User: How does a binder grip a surface where charged arginines lie among greasy and aromatic side chains? The site is on a PRC-barrel domain-containing protein from the Terrabacteria group.

Target: MTTTTTTHPDATGPVLRLRPPRPVARTRGSLHILDVRDDLSRISRANGEIVGYVDRIDVAGGPAFRARRFVPAERRFVALPSVWSADDAVDMLRF

Starting minibinder: SIRAYKRGKLEDVRSQLFDRLRLGGSLAALHQAFDFLLELQDEVERAPGEEREAMEEVYEAVAEEAARVLRELRRRARERARAR

Computed backbone of the complex, before any changes:
């Protein structure tokens, strides 16, 4: 029952050890999709420019997916309408 | 207190991201900054008043620098497209 011993040289806490599997990278059209968590993907162009993120949100009817675009003029992420398919949410970021 | 702890952690993260972004902004640093901003935006919406104010200050500082770097990246991309 040694607590995490947070001063340990490993610097690995329980949260880090619970991190999901390695990020999975894939493409859809011209967009690159990187799963940074099991419920969050970062969407970028081929040159690495971030376009936005897609969340998975568990709701009563099943998982919903929300794309959010970074708007530099507002310095905020703006949510697009939620959809029932992760790929559809990614497609919304193409435009 | 919890507020003091969270504020100190936020300042550490802000300082690290600023240094990475200022040093010519590697793509990895920009990605880390955006990951941070997305999560912080969600936390701001859930935070109580005093904690929210501290989080908003950190958010605005990092977001301003990230937005500047993103505009520069887009400007360079436009220049390449014109050169073709």
């Amino acid at each position: 029952m040694t607590t995490t011993t947070t001063t340990h040289p490993d610097a690995t806490g329980p949260v880090l050890r619970l991190r999901p599997p390695r990020p999975v990278a894939r493409t859809r059209g011209s967009l690159h999709i990187l799963d940074v968590r099991d419920d969050l993907s970062r969407i970028s162009r081929a040159n690495g420019e971030i376009v936005g993120y897609v969340d998975r949100i568990d709701v009563a009817g099943g998982p919903a997916f929300r794309a959010r675009r970074f708007v530099p003029a507002e310095r905020r992420f703006v949510a697009l309408p939620s959809v029932w398919s992760a790929d559809d949410a990614v497609d919304m970021l193409r435009f | 207190s919890i507020r003091a702890y969270k504020r100190g952690k936020l300042e550490d993260v802000r300082s690290q991201l600023f240094d990475r972004l200022r040093l010519g902004g590697s793509l990895a640093a920009l990605h880390q900054a955006f990951d941070f901003l997305l999560e912080l935006q969600d936390e701001v919406e859930r935070a109580p008043g005093e904690e929210r104010e501290a989080m908003e200050e950190v958010y605005e500082a990092v977001a301003e620098e990230a937005a500047r770097v993103l505009r520069e990246l887009r400007r360079r991309a436009r220049e390449r497209a014109r050169a073709r």

Model: It has to cover the nonpolar groups without burying charges unpaired. This helical binder faces the target's strands and loops with its second and third helices. All structures and shifts in binding here are computed, and none has been checked by experiment.

User: In helix 2, H31 touches target R42 and I50 and hydrogen-bonds to the G48 backbone, while F34 lies against target I50, Y53 and F70. What does H31I+F34I do?

Model: Computed binding goes down sharply. Both isoleucines touch target I50, and I34 also meets Y53 and F77. Losing the backbone hydrogen bond or the aromatic ring could be responsible.

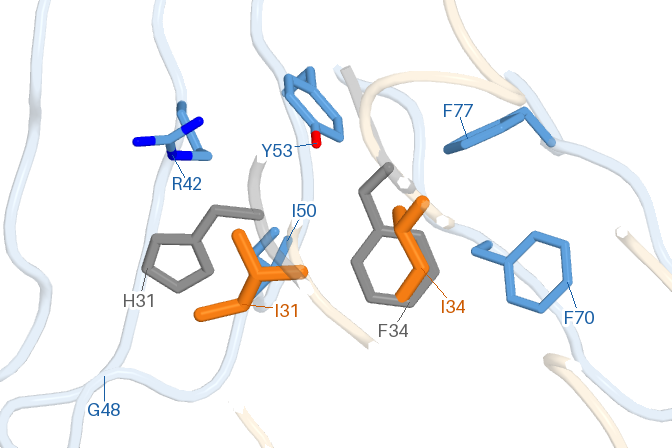
H31I+F34I near target G48, I50 and Y53, with old side chains gray, new ones orange and target residues blue. The close-ups each come from a single predicted structure, whose polar contacts are dashed; the discussion ignores those that don't recur across predictions.

User: Binder L37 rests on target F77, and D42 forms a salt bridge with target R68. How about L37Y+D42E?

Model: This mutant is predicted to bind worse. Y37 adds target F70 and a hydrogen bond to the R75 backbone, and E42 keeps the bridge. However, binder F34 loses target Y53, so the larger side chains may disturb the fit.

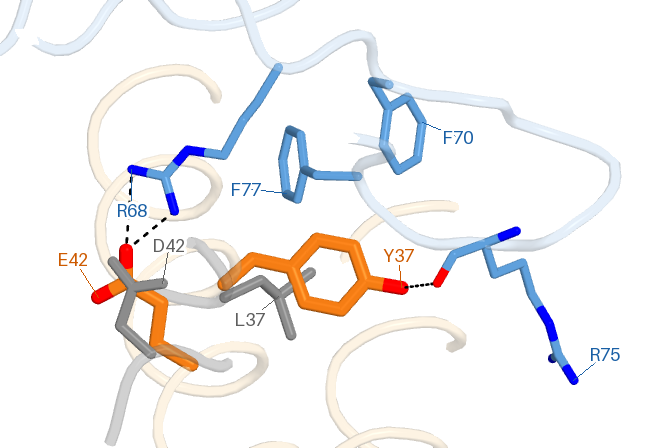
L37Y+D42E with target R68, F70, R75 and F77.

User: Binder E39 pairs with target R37, as D42 does with target R68. What about E39D+D42W?

Model: It is predicted to be harmless, and the start remains the running best. D39 keeps its bridge, while W42 finds no lasting partner. Binder H31 gains a hydrogen bond to target R42, possibly compensating.

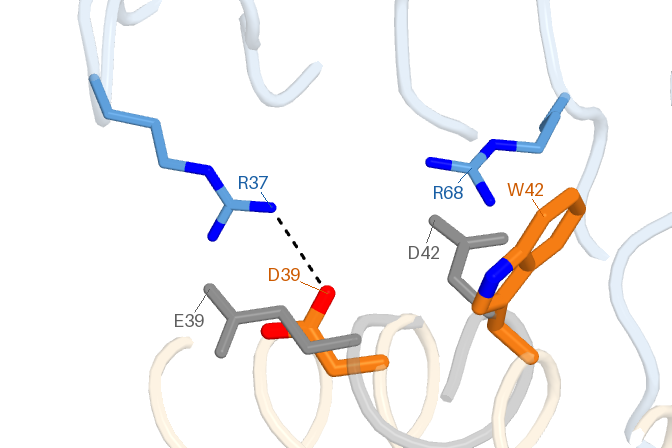
E39D+D42W with target R37 and R68.

User: Returning to the two binder residues on target I50, what does H31E+F34E do?

Model: Computed binding goes up, making this the running best. Both glutamates still touch target I50, E31 forms a salt bridge with target R42, and binder L37 and A63 now reach target F70. Acids plausibly suit this arginine-rich face, though neither substitution can be credited alone.

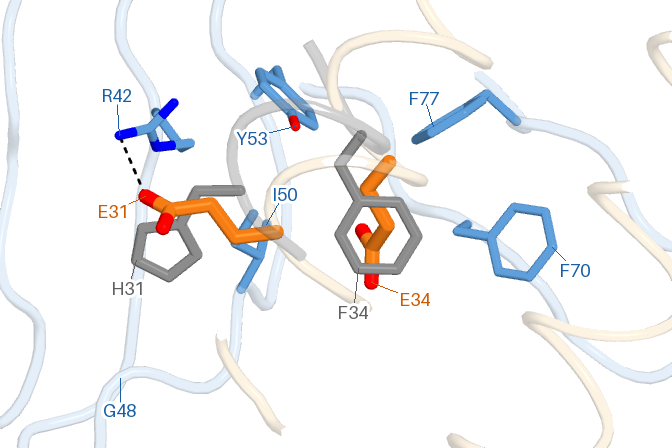
H31E+F34E with target R42, I50, Y53 and F70.

User: E31 now holds target R42, and Y59 in helix 3 hydrogen-bonds to the target R75 backbone. What follows from E31H+Y59E?

Model: The mutant is predicted to bind much worse. H31 regains the target G48 backbone but gives up the salt bridge, and E59 makes no stable contact. Either loss could matter.

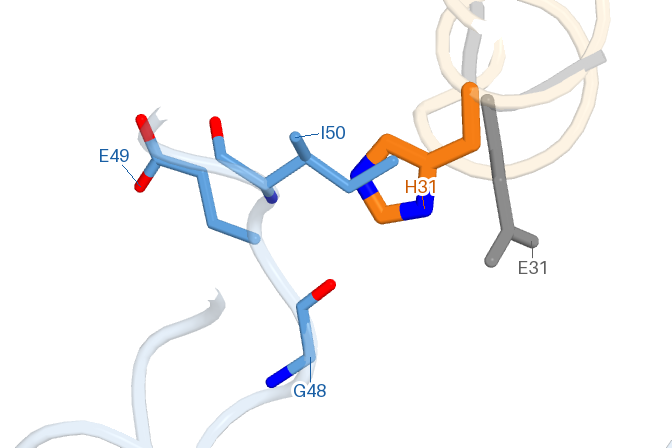
E31H near target G48, E49 and I50, with the old binder overlaid on the new pose.

User: Binder E39 now only grazes target R37, while D42 still pairs with target R68. And E39D+D42A?

Model: It is predicted to be very harmful. D39 bridges to target R37, but A42 has no partner. The lost R68 bridge may matter here, although E39D+D42W loses it harmlessly, so the cost seems to depend on the replacement or the surrounding sequence.

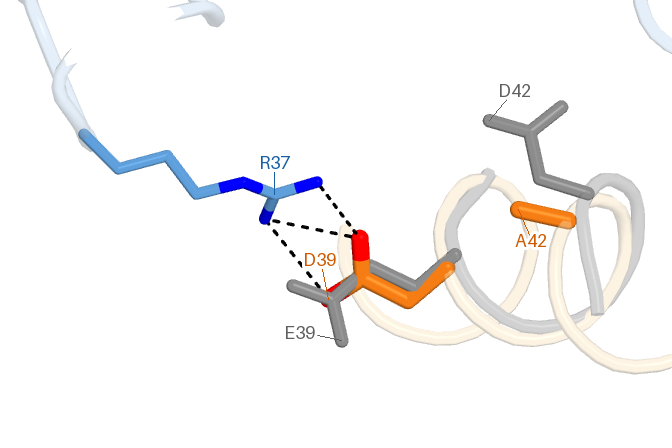
E39D+D42A near target R37, with the old binder overlaid on the new pose.

User: What about E31N+E64R? E31 touches target R42 and I50, and E64 in helix 3 just brushes target R75.

Model: This is predicted to bind better and becomes the running best. N31 hydrogen-bonds to the backbone of target G48 and I50, while R64 lies against target R75 despite their like charges. An amide both donates and accepts hydrogen bonds, which may suit this loop, but the two substitutions are not separated.

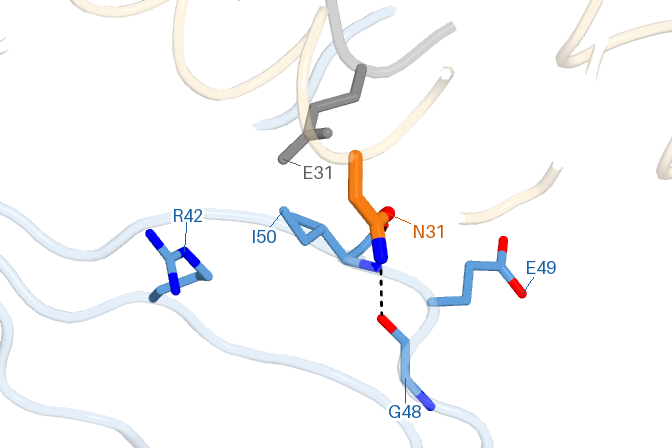
E31N with target R42, G48, E49 and I50.

User: Binder D42 pairs with target R68, and R71 in helix 3 leans on target P72. How does D42P+R71A fare?

Model: Computed binding goes down. Neither new residue keeps hold of the target, and proline may also distort helix 2.

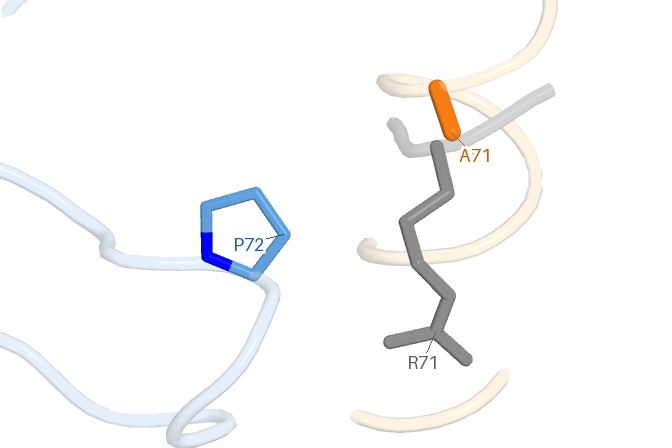
R71A beside target P72.

User: F18 in helix 1 and E57 in helix 3 have no lasting target contact. What does F18V+E57R do?

Model: It is predicted to be helpful, and both substitutions join the running best. Neither new residue engages the target, while binder E34 loses target I50 and Y59 loses its backbone hydrogen bond. The contacts do not explain the gain.

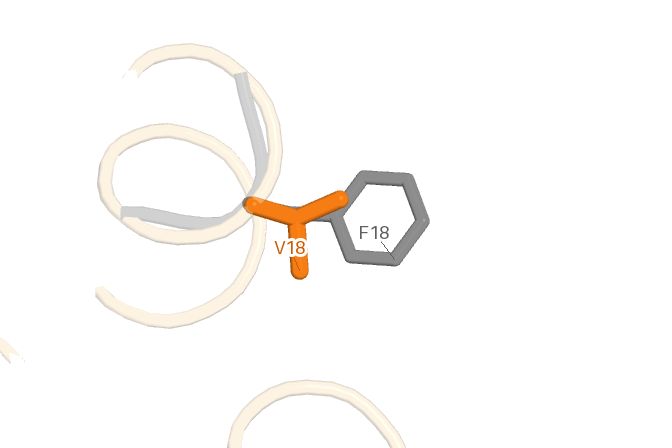
F18V with the old binder overlaid on the new pose and no target residue close enough to draw.

User: R46 in helix 2 has no steady partner, and binder R64 sits by target R75. What about R46L+R64D?

Model: Computed binding is about unchanged, so neither is kept. L46 stays unengaged, and D64 forms a salt bridge with target R75. Turning repulsion into attraction brings no evident benefit, suggesting that charge here is not decisive.

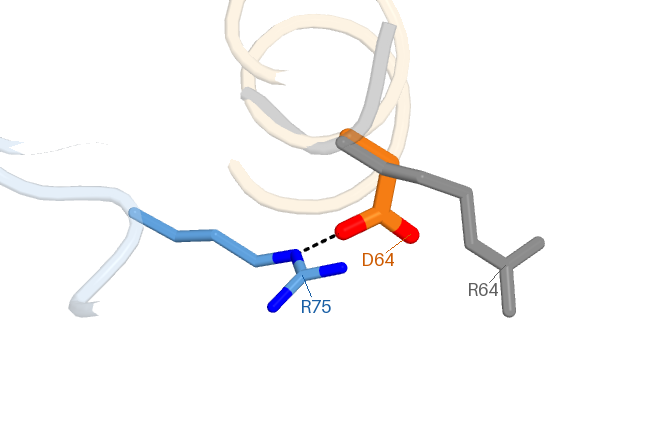
R64D beside target R75.

User: Binder N31 holds the target loop's backbone, and D35 bridges to target R42 and hydrogen-bonds with Y53. What does N31E+D35Y do?

Model: The mutant is predicted to bind worse. E31 takes over target R42, and Y35 rests on target L40 and Y53. That packing probably fails to repay the lost hydrogen bonds.

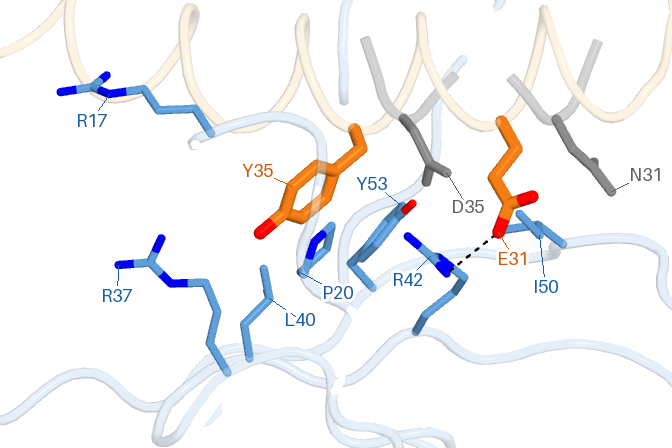
N31E+D35Y with target L40, R42, I50 and Y53.

User: Binder Q41 touches target F77 and hydrogen-bonds to its backbone, while R74 in helix 3 skims target P72. And Q41L+R74I?

Model: Computed binding goes down steeply. No reliable pose emerges, so new contacts cannot be read. Leucine's side chain cannot make glutamine's hydrogen bond, which is one possible cause.

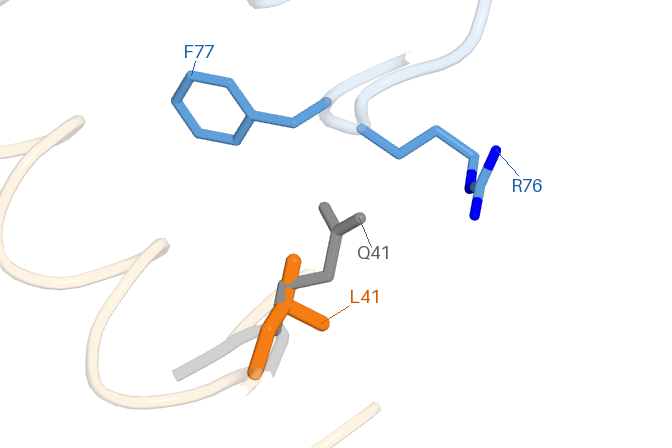
Q41L near target R76 and F77, with the mutant overlaid on the earlier pose.

User: Binder F36 has no stable target contact, and L37 touches target F70. How about F36R+L37P?

Model: It is predicted to be very harmful, and the binder's placement becomes uncertain. Proline lacks the backbone NH that a helix uses for hydrogen bonding, so it may disrupt the middle of helix 2.

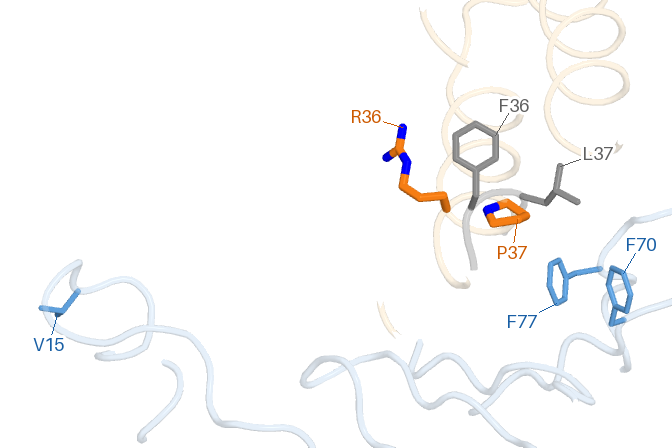
F36R+L37P with target V15, F70 and F77.

User: What happens with N31L+L70V? N31 bonds to the backbone of target G48 and I50, and L70 in helix 3 touches target P72.

Model: This is predicted to bind far worse. L31 lies against target R42 and I50, and V70 against target F70 and P72. The loop hydrogen bonds vanish, as does binder D35's backbone hydrogen bond with target Y53. Nonpolar contact seems a poor replacement, though V70 may share the blame.

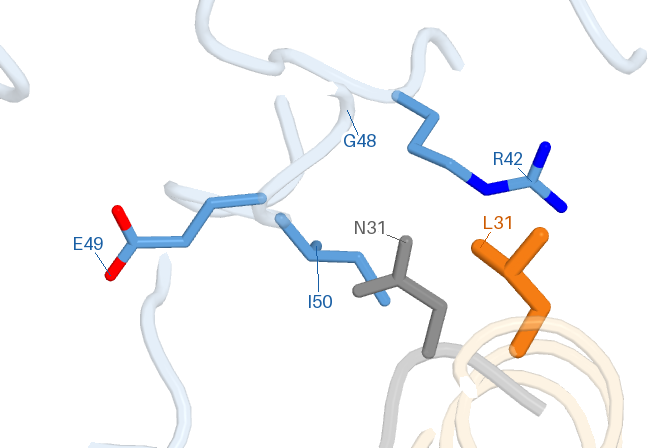
N31L with target R42, G48, E49 and I50.

User: With binder N31 on that loop and Y59 now against target R76, what does N31H+Y59E do?

Model: Computed binding holds roughly level, and the running best stays. H31 hydrogen-bonds to the target G48 backbone and touches I50, while E59 has no partner. The same residues are predicted to be very harmful in E31H+Y59E, perhaps because there they remove a salt bridge and a tyrosine hydrogen bond that are already absent here.

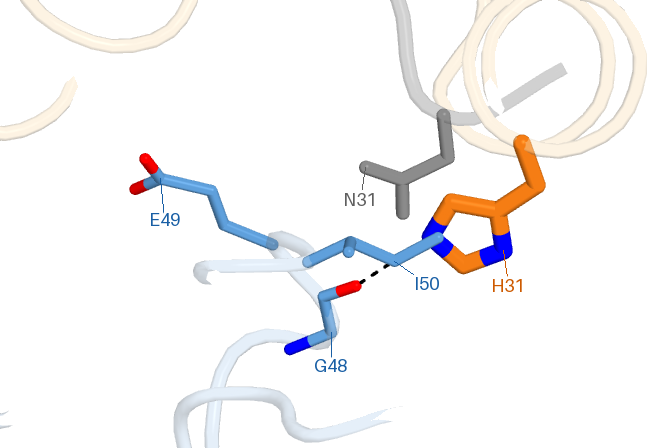
N31H with target G48, E49 and I50.

User: Binder Q41 holds target F77, and R46 is unengaged. What about Q41E+R46H?

Model: It is predicted to be harmless, but is not carried forward. E41 keeps both the packing and the backbone hydrogen bond with target F77, which likely explains the tolerance. H46 remains unengaged.

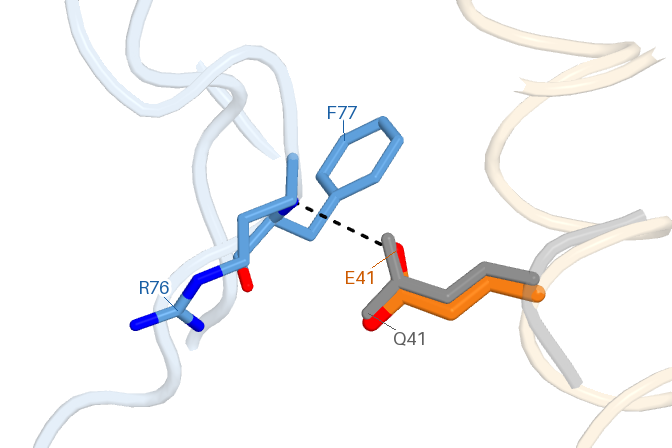
Q41E with target R76 and F77.

User: Which design is best overall?

Model: The one carrying F18V+H31N+F34E+E57R+E64R, which has a confident modelled interface and is predicted to bind far better than the start.

Its sequence is: SIRAYKRGKLEDVRSQLVDRLRLGGSLAALNQAEDFLLELQDEVERAPGEEREAMERVYEAVAREAARVLRELRRRARERARAR

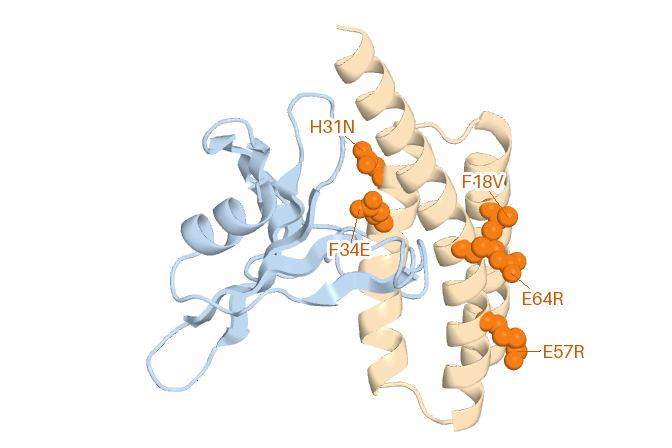
The final complex, with the target pale blue, the binder pale orange and side chains that differ from the start as orange spheres.

User: What does this target want from a binder?

Model: The predictions favor a helix 2 that combines hydrogen bonds to the target backbone, acids and nonpolar packing. Binder position 31 suits asparagine facing target G48 and I50, with histidine tolerated in some settings. Position 41 takes glutamine or glutamate at target F77. Binder D35, E39 and D42 pair with target R42, R37 and R68 respectively, and E34 lies against target F77.

For packing, binder L27 covers target N47 to E49, L37 meets target F70, and L38 sits among target L40, Y53, R68 and F77. Helix 3 lays A63, A66, A67, L70 and R71 over target F70 and P72. Binder L27, L38 and those alanines are never varied, so their roles rest on the modelled structure alone.

The predictions disfavor aliphatic residues at binder positions 31 and 41, tyrosine at 35 or 37, and proline in helix 2, and removing the acid at 42 is risky. Because the substitutions come in pairs, each single-position preference remains an inference.